Client: My target is a bacterial DUF4258 domain-containing protein: MKTTGYFENQVLPKRSYLKRDWCERVRKNPETRAVQENGRISFWGWVPEFAEAGPQFKGRGRYLRVITEPDGETIHNAYPDRDYAKERGNE

The starting binder is an antibody Fv, numbered sequentially along each chain: VH: QITLKESGPTLVKPTQTLTLTCTFSGFSPRRRFPQVSWIRQPPGKALEWLASIQSRNIKYNNPSLKSRLTVTKDTSKNQVVLTMTNMDPVDTATYYCARVTEGISPYLGLAVWGQGTLVTVSS VL: DIQMTQSPSSLSTSVGDRVTITCRASQGIYKFLAWYQQKPGKAPKLLIYAASKLYSGVASRFSGSGSGTDFTFTISSLQPEDVATYFCQQSYLNSQTFGQGTKLEIK

A model of the two together, with the target as the first chain:
């Protein structure tokens, strides 16, 4: 699993509920993939483990957005994405 | 295993709108809807990518055809629909829907294809 | 957008020969390239993804290599059932551009 300094030093410390295994799982088997205008690649996938990741998740899973460098391998950012979940329309 | 089936008219007159439906059937959970592409192939010629839909709101059209193409998905019916306006005899082709599978989806390799449907555009 | 230039357009060779087909992208696409086989009257069949990875159930005589802009597809020993048209396809950008194809025939 390749990561940027930003992911290691900013994202993971800020979002302590995130697990590296979740990010790699979504990257390897996304529901949706999109290349951003800056060349970075977004990957989305369902993470049921959010249900037990903290009280803020209210016993529910979340769609995780994982963003890599243009190589599709080096993880740069990750966060639960409510906008993606809303646009899916209760699927 | 999930299979694909294209349906729609096989004969269309010039200027008419073509509507093709790709229906998914399978044994997998209904919660995931696959990434889908539409591809056409004129008789004896190369494959041409038309459009892809990754999610309800994340979709892309071939820029050479952009204003003619609409792609939508209906997850309740397990369907993806392609609409192509102002058909012309040069649009005569076999139309395919195709999808990625788990394990290779980050690379968008089209592992599963429908059998294709020939659409003839003539007077 | 990305253009895919495939070479040669057609190829005629003998059973047992090594076959090489090349594909060039108009800009760097890392390893986001696939190879397909298509027989007359059939839908394309995925052979190789991520430039070099064999898809499940594909014979080991097929291989792919390259990254960036220059890619190669190889059949190590041509078999009669390999008569087909072969396509490369980029999948890096949000579009999915195909090469023009290579018709492979046996002498």
């Amino acid at each position: 699993m390749k990561t940027t300094g930003y992911f290691e030093n900013q994202v993971l410390p800020k979002r302590s509920y995130l697990k590296r295994d979740w990010c790699e799982r979504v990257r390897k088997n996304p529901e949706t993939r999109a290349v951003q205008e800056n060349g970075r690649i977004s990957f989305w996938g369902w993470v049921p483990e959010f249900a037990e990741a903290g009280p803020q998740f209210k016993g529910r899973g979340r769609y995780l957005r994982v963003i890599t460098e243009p190589d599709g391998e080096t993880i740069h950012n990750a966060y639960p994405d409510r906008d993606y979940a809303k646009e899916r329309g209760n699927e | 295993q999930i299979t694909l089936k294209e349906s729609g008219p096989t004969l269309v007159k010039p200027t008419q709108t073509l509507t093709l439906t790709c229906t998914f059937s399978g044994f997998s959970p209904r919660r995931r809807f696959p990434q889908v592409s539409w591809i056409r192939q004129p008789p004896g010629k190369a494959l041409e990518w038309l459009a892809s839909i990754q999610s309800r709101n994340i979709k892309y059209n071939n820029p050479s055809l952009k204003s003619r193409l609409t792609v939508t998905k209906d997850t309740s019916k397990n369907q993806v629909v392609l609409t192509m306006t102002n058909m012309d005899p040069v649009d005569t082709a076999t139309y395919y829907c195709a999808r990625v599978t788990e394990g290779i989806s980050p690379y968008l390799g089209l592992a599963v294809w429908g059998q294709g449907t020939l659409v003839t555009v003539s007077s | 957008d990305i253009q895919m230039t495939q070479s040669p357009s057609s190829l005629s060779t003998s059973v047992g020969d090594r076959v090489t087909i090349t594909c060039r992208a108009s800009q760097g696409i890392y390893k986001f390239l696939a190879w397909y086989q298509q027989k007359p009257g059939k839908a394309p069949k995925l052979l190789i993804y991520a430039a070099s990875k064999l898809y499940s159930g594909v014979a080991s005589r097929f291989s792919g290599s390259g990254s960036g802009t220059d890619f190669t597809f190889t059949i190590s020993s041509l078999q009669p059932e390999d008569v087909a048209t072969y396509f490369c396809q980029q999948s890096y950008l949000n579009s999915q551009t195909f090469g023009q194809g290579t018709k492979l025939e046996i002498k």

Where do they meet?

Consultant: Mainly along the target strand from Glu31 to Val35, the neighbouring Phe43 and Trp44, and the loops around Asn29 and Asp71. Target Arg33 is central, hydrogen-bonding with the backbones of CDR-H3 and CDR-L3. All structures here are computed, and the binding verdicts derive from those models rather than from measurements.

Client: What does heavy-chain Arg31Lys do?

Consultant: It is predicted to be harmless, with no real gain, so the starting design stays. In CDR-H1, arginine only grazes target Glu31 and Trp46, and lysine only grazes target Arg88. Swapping positive side chains probably matters little at such a peripheral position.

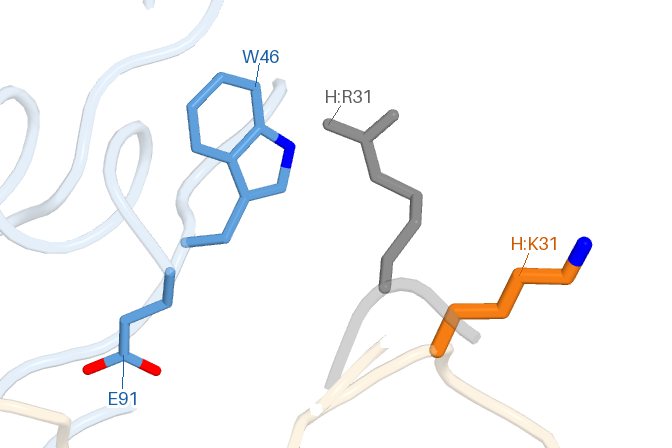
Heavy-chain Arg31Lys, with the old side chain in gray, the new one in orange, and target Trp46 and Glu91 in blue. These views use one predicted model apiece and draw its polar contacts as dashes; the description keeps to bonds found in a majority of the models.

Client: What about heavy-chain Ile58Phe with light-chain Ser91Asn?

Consultant: The pair is predicted to be helpful, making this the best design so far. In CDR-H2, isoleucine rests against target Trp44, whereas phenylalanine also reaches Thr32, Ala34 and Tyr84. Light-chain position 91, in CDR-L3, keeps its backbone hydrogen bond to target Arg33. A broad ring plausibly fills the partly aromatic patch better, but neither mutation can be credited alone.

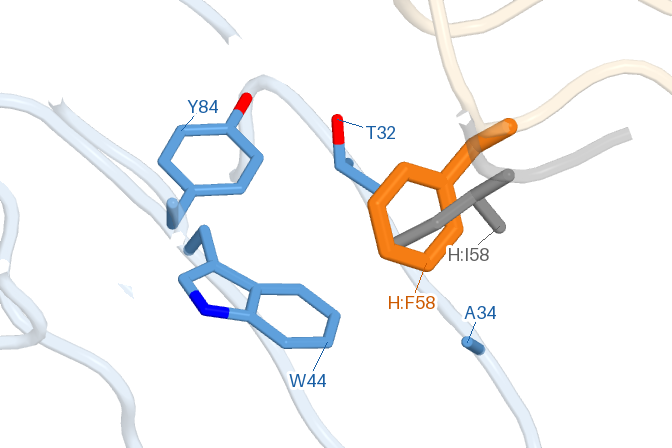
Heavy-chain Ile58Phe with target Thr32, Ala34, Trp44 and Tyr84.

Client: And adding heavy-chain Pro106Tyr?

Consultant: That is predicted to be helpful, and it joins the best design so far. This CDR-H3 residue still lies against target Lys28 and Phe43, with its backbone bonded to target Arg33. Tyrosine adds packing against target Arg27 and Gly72 and a hydrogen bond to the Gly72 backbone, so its longer reach and polar tip seem to suit the spot. Nearby, heavy-chain Gly103 and Ser105 gain hydrogen bonds to target Asn29 and Pro30, although light-chain Phe32 loses its packing against target Ile41 and Asp71.

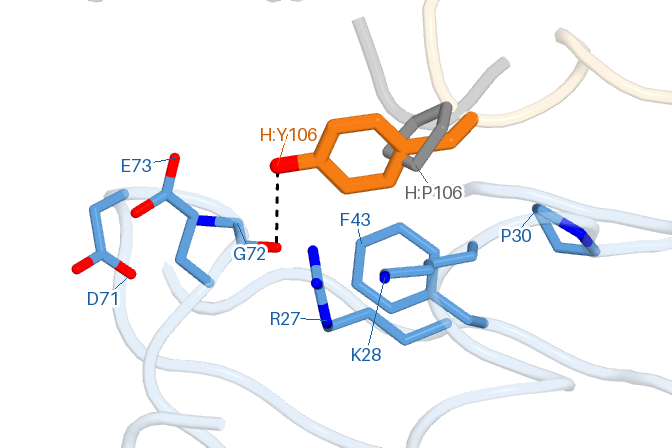
Heavy-chain Pro106Tyr with target Arg27, Lys28, Phe43 and Gly72.

Client: How does light-chain Phe32Pro fare?

Consultant: It is predicted to be very harmful and is dropped. The CDR-L1 phenylalanine leans on target Arg33, while the mutant has no reliable modelled placement. Proline removes a flat surface suited to arginine and may also distort the loop.

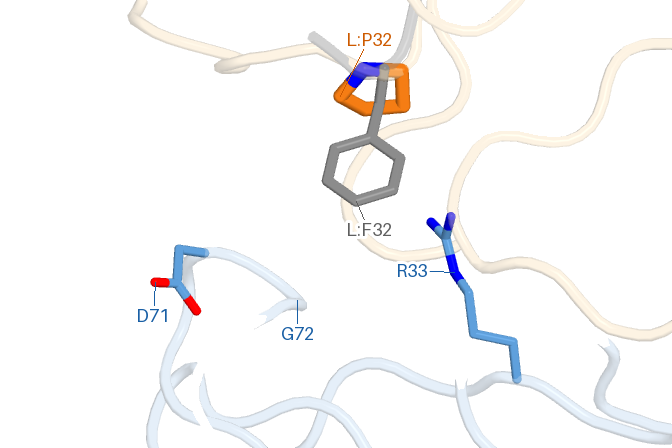
Light-chain Phe32Pro, overlaid on the earlier design's pose, with target Arg33, Asp71 and Gly72.

Client: What happens with heavy-chain Phe58Ser?

Consultant: A strongly harmful effect is predicted, so phenylalanine stays. Its ring spans target Thr32, Ala34, Trp44 and Tyr84, and with serine no convincing complex emerges. A small polar side chain probably leaves that patch uncovered.

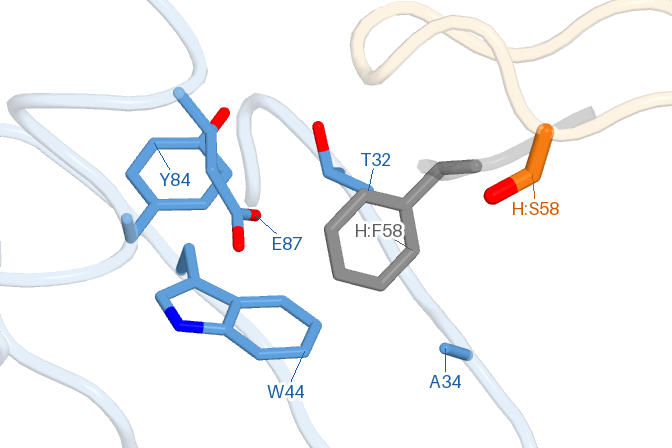
Heavy-chain Phe58Ser with target Thr32, Ala34, Trp44 and Tyr84.

Client: And heavy-chain Tyr106Asp?

Consultant: This mutant is predicted to be very harmful and is set aside. Aspartate forms a salt bridge with target Arg27 but gives up tyrosine's packing and its hydrogen bonds to target Arg33 and Gly72. Heavy-chain Ser105 also loses its bonds to target Asn29 and Pro30. Pairing charges apparently cannot replace a ring's fit here.

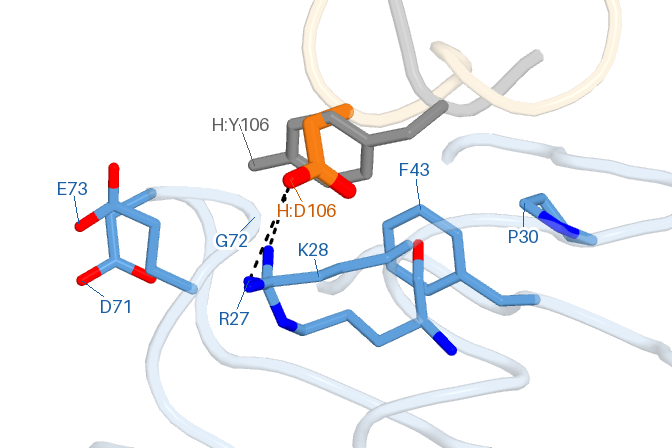
Heavy-chain Tyr106Asp with target Arg27, Lys28, Phe43 and Gly72.

Client: What about heavy-chain Glu102Ser?

Consultant: It is predicted to be very harmful, so glutamate remains. Either residue in this CDR-H3 position only brushes target Asn29, so direct contacts do not explain the result. Elsewhere, heavy-chain Arg32 loses a hydrogen bond to the target Pro30 backbone, and light-chain Asn94 loses packing against target Val35. The effect may be indirect, through loop positioning.

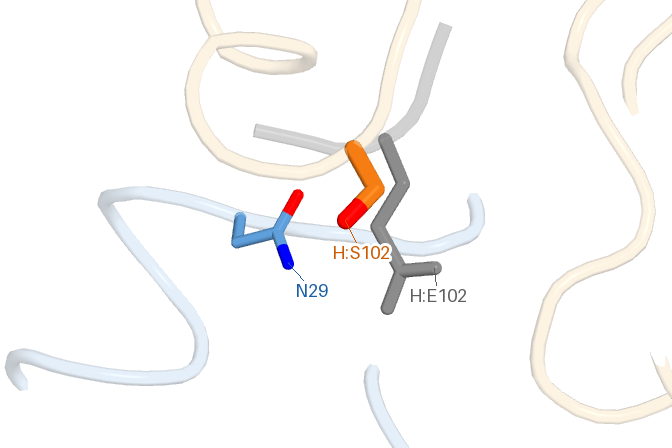
Heavy-chain Glu102Ser with target Asn29.

Client: How about light-chain Tyr30Arg?

Consultant: The prediction is strongly harmful, and tyrosine is kept. From CDR-L1, its ring lies against target Pro70 and Asp71; the arginine mutant cannot be placed with any certainty. Although that target loop is acidic, ring packing may matter more there than an opposite charge.

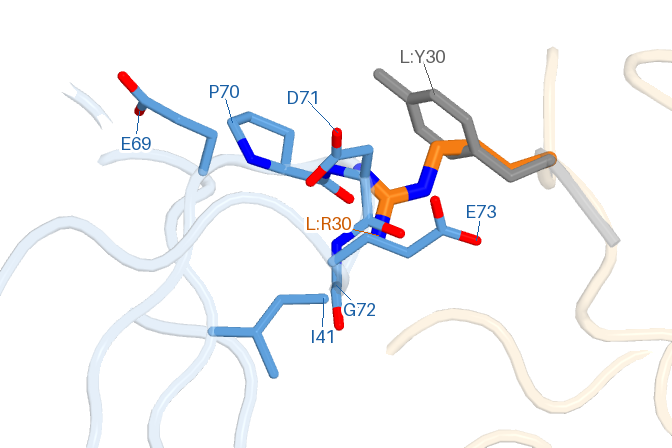
Light-chain Tyr30Arg, overlaid on the earlier design's pose, with target Glu69, Pro70, Asp71 and Glu73.

Client: What does heavy-chain Arg56Asn do?

Consultant: It is predicted to be very harmful and goes no further. This CDR-H2 arginine sits against target Glu91 and hydrogen-bonds to it through its own backbone. The mutant yields no dependable arrangement, perhaps because asparagine lacks the length and charge to suit this acidic stretch.

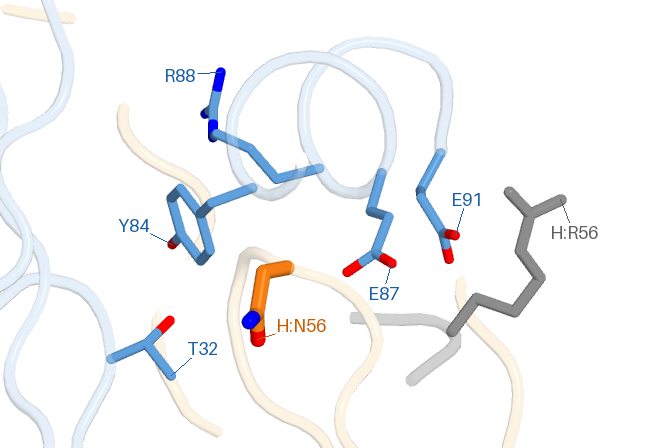
Heavy-chain Arg56Asn, overlaid on the earlier design's pose, with target Glu87, Arg88 and Glu91.

Client: And heavy-chain Ser105Gln with light-chain Tyr30Met?

Consultant: Together they are predicted to be very harmful, and neither is kept. The CDR-H3 serine hydrogen-bonds to target Asn29 and the Pro30 backbone, while the tyrosine covers target Pro70 and Asp71. How the mutant would sit is uncertain. Glutamine may be too long, and methionine lacks a flat ring, but their effects cannot be separated.

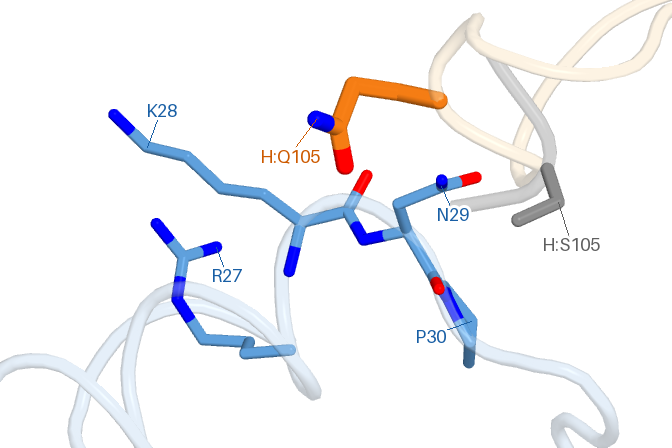
Heavy-chain Ser105Gln, overlaid on the earlier design's pose, with target Lys28, Asn29 and Pro30.

Client: What about Phe58Ile with Gly103Leu, both heavy-chain?

Consultant: That combination is predicted to be very harmful and is discarded. It removes the ring beside target Trp44 and Tyr84 and enlarges a CDR-H3 glycine whose backbone bonds to target Asn29. No trustworthy complex results. Since the starting design docks with isoleucine, crowding by leucine is a reasonable suspicion, though this mutant does not isolate it.

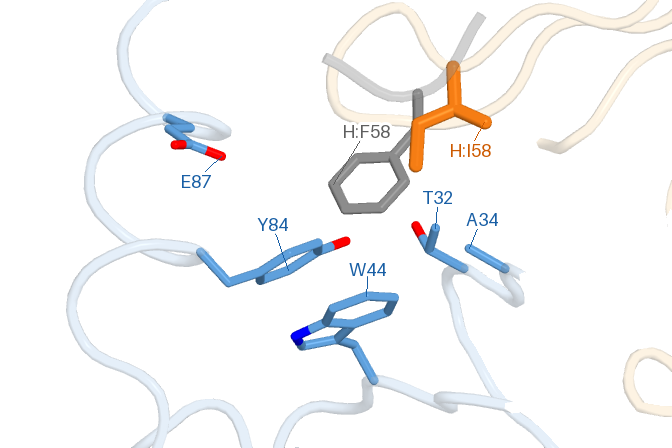
Heavy-chain Phe58Ile with target Thr32, Ala34, Trp44 and Tyr84.

Client: How do heavy-chain Arg56Lys and Ser105Gln fare together?

Consultant: They are predicted to be strongly harmful, leaving the best design so far unchanged. Lysine keeps the backbone hydrogen bond to target Glu91 but loses arginine's packing. Glutamine merely skims target Lys28 and Asn29, without serine's hydrogen bonds. Both mutants containing Ser105Gln fare badly, which suggests a need for a small side chain, but each carries another mutation.

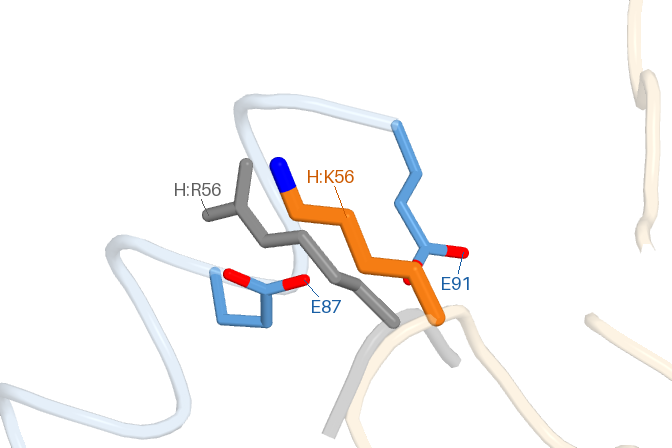
Heavy-chain Arg56Lys with target Glu87 and Glu91.

Client: And heavy-chain Tyr60Phe?

Consultant: This mutation is predicted to be helpful and becomes part of the best design so far. It removes a hydroxyl in CDR-H2, yet either ring makes only glancing contact with target Ala34. The contacts do not explain the gain.

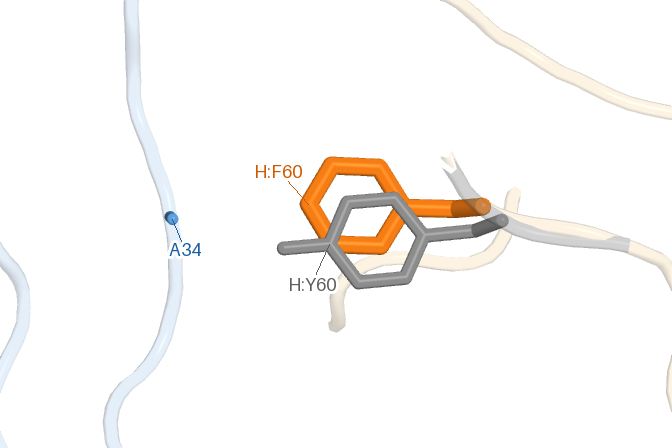
Heavy-chain Tyr60Phe with target Ala34.

Client: What happens with heavy-chain Leu108Asn?

Consultant: A harmful effect is predicted, so leucine stays. In CDR-H3, it presses against target Arg33, which asparagine hardly reaches. Arginine has a hydrocarbon stretch as well as a charged tip, which may explain why a nonpolar neighbour suits it.

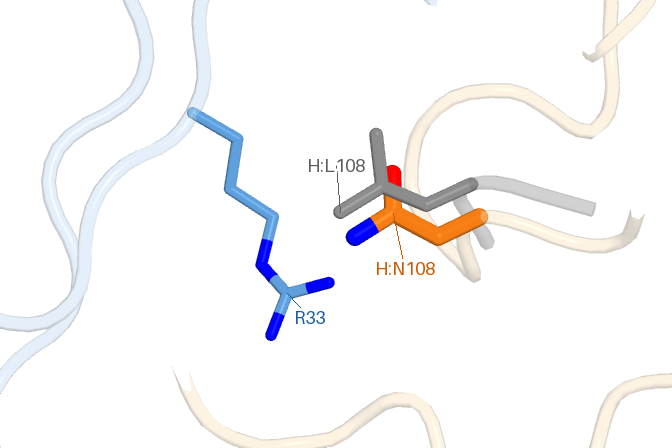
Heavy-chain Leu108Asn with target Arg33.

Client: What about heavy-chain Arg32Asn and Leu108Asp together?

Consultant: The pair is predicted to be very harmful and is dropped. The CDR-H1 arginine hydrogen-bonds to target Asn29 and Pro30 and rests against Glu31; asparagine retains only a faint touch on Glu31. Aspartate loses leucine's packing against target Arg33 and finds no stable partner, despite its opposite charge. Heavy-chain Ser105 also loses its bonds to the target. Shorter reach and lost nonpolar surface may both contribute.

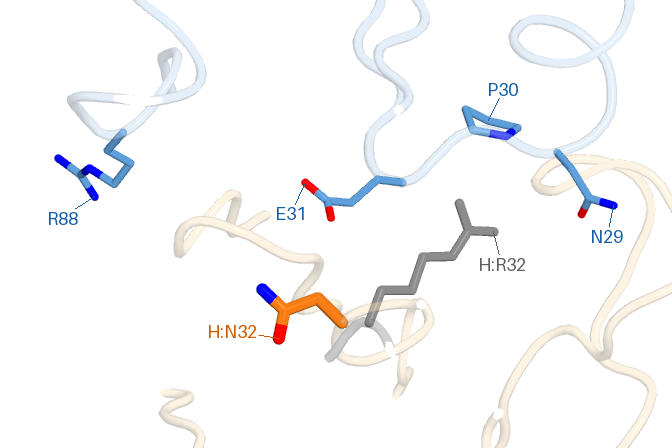
Heavy-chain Arg32Asn with target Asn29, Pro30, Glu31 and Arg88.

Client: How does heavy-chain Gln35His fare?

Consultant: It is predicted to be very harmful, so glutamine is retained. This CDR-H1 residue hydrogen-bonds to the target Glu31 backbone, whereas histidine makes no lasting contact. Heavy-chain Arg56 gains a salt bridge to target Glu31 and a hydrogen bond to target Tyr63, apparently without compensating. Histidine's rigid ring probably cannot reproduce glutamine's bonding geometry.

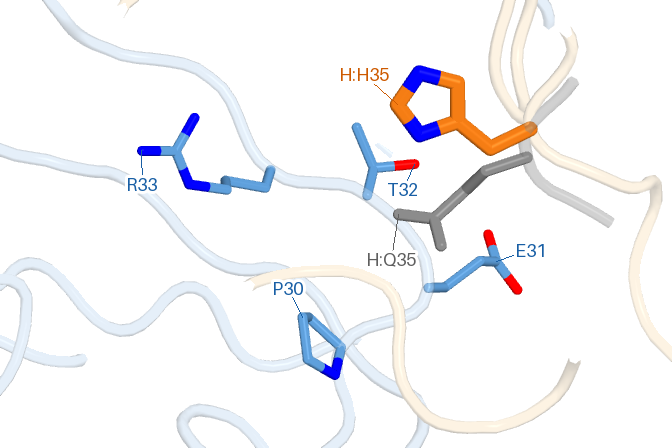
Heavy-chain Gln35His with target Pro30, Glu31, Thr32 and Arg33.

Client: And heavy-chain Tyr106Pro?

Consultant: The reversal is predicted to be harmful, so tyrosine stays. Proline contacts target Lys28, Pro30 and Phe43 and keeps the backbone bond to Arg33, but loses Arg27 and Gly72. Preserving part of the fit may be why it costs less than aspartate does.

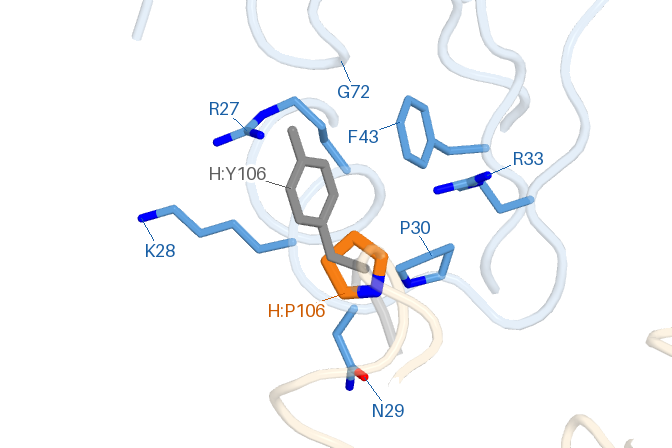
Heavy-chain Tyr106Pro with target Arg27, Lys28, Pro30, Arg33, Phe43 and Gly72.

Client: Which design is best overall?

Consultant: The one with heavy-chain Ile58Phe, Tyr60Phe and Pro106Tyr plus light-chain Ser91Asn. Its predicted binding is far better than the starting design's, and its interface is modelled with confidence.

Its sequence is: VH: QITLKESGPTLVKPTQTLTLTCTFSGFSPRRRFPQVSWIRQPPGKALEWLASIQSRNFKFNNPSLKSRLTVTKDTSKNQVVLTMTNMDPVDTATYYCARVTEGISYYLGLAVWGQGTLVTVSS VL: DIQMTQSPSSLSTSVGDRVTITCRASQGIYKFLAWYQQKPGKAPKLLIYAASKLYSGVASRFSGSGSGTDFTFTISSLQPEDVATYFCQQNYLNSQTFGQGTKLEIK

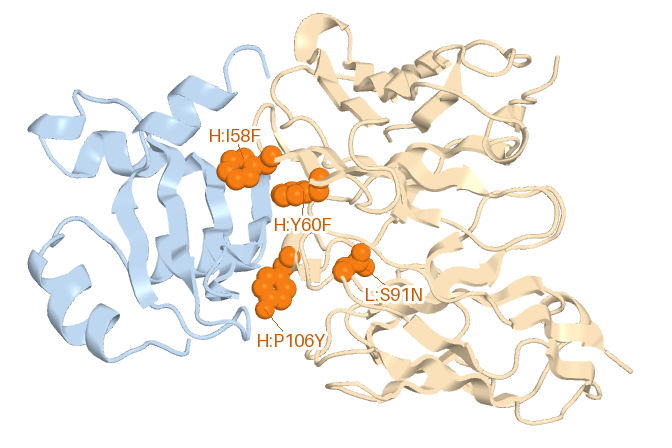
The whole final complex, with the target pale blue, the binder pale orange, and side chains that differ from the start as orange spheres.

Client: What does this target want from a binder?

Consultant: The predictions favor aromatic rings around the central strand: heavy-chain Phe58 against target Trp44 and Tyr84, heavy-chain Tyr106 reaching target Arg27, Phe43 and Gly72, and light-chain Tyr30 over target Pro70 and Asp71. At target Arg33, they favor nonpolar packing from heavy-chain Leu108 and light-chain Phe32, alongside backbone hydrogen bonds from CDR-H3 and CDR-L3.

They also favor polar side chains of suitable length. Heavy-chain Arg32, Gln35 and the small Ser105 bond to the target backbone from Asn29 to Glu31, while the long heavy-chain Arg56 meets target Glu87 and Glu91. Heavy-chain Glu102 and Phe60 are preferred too, despite little direct contact.

They argue against replacing the contact rings with small, charged or proline residues, making heavy-chain position 108 polar, or trading existing packing and hydrogen bonds for a new salt bridge.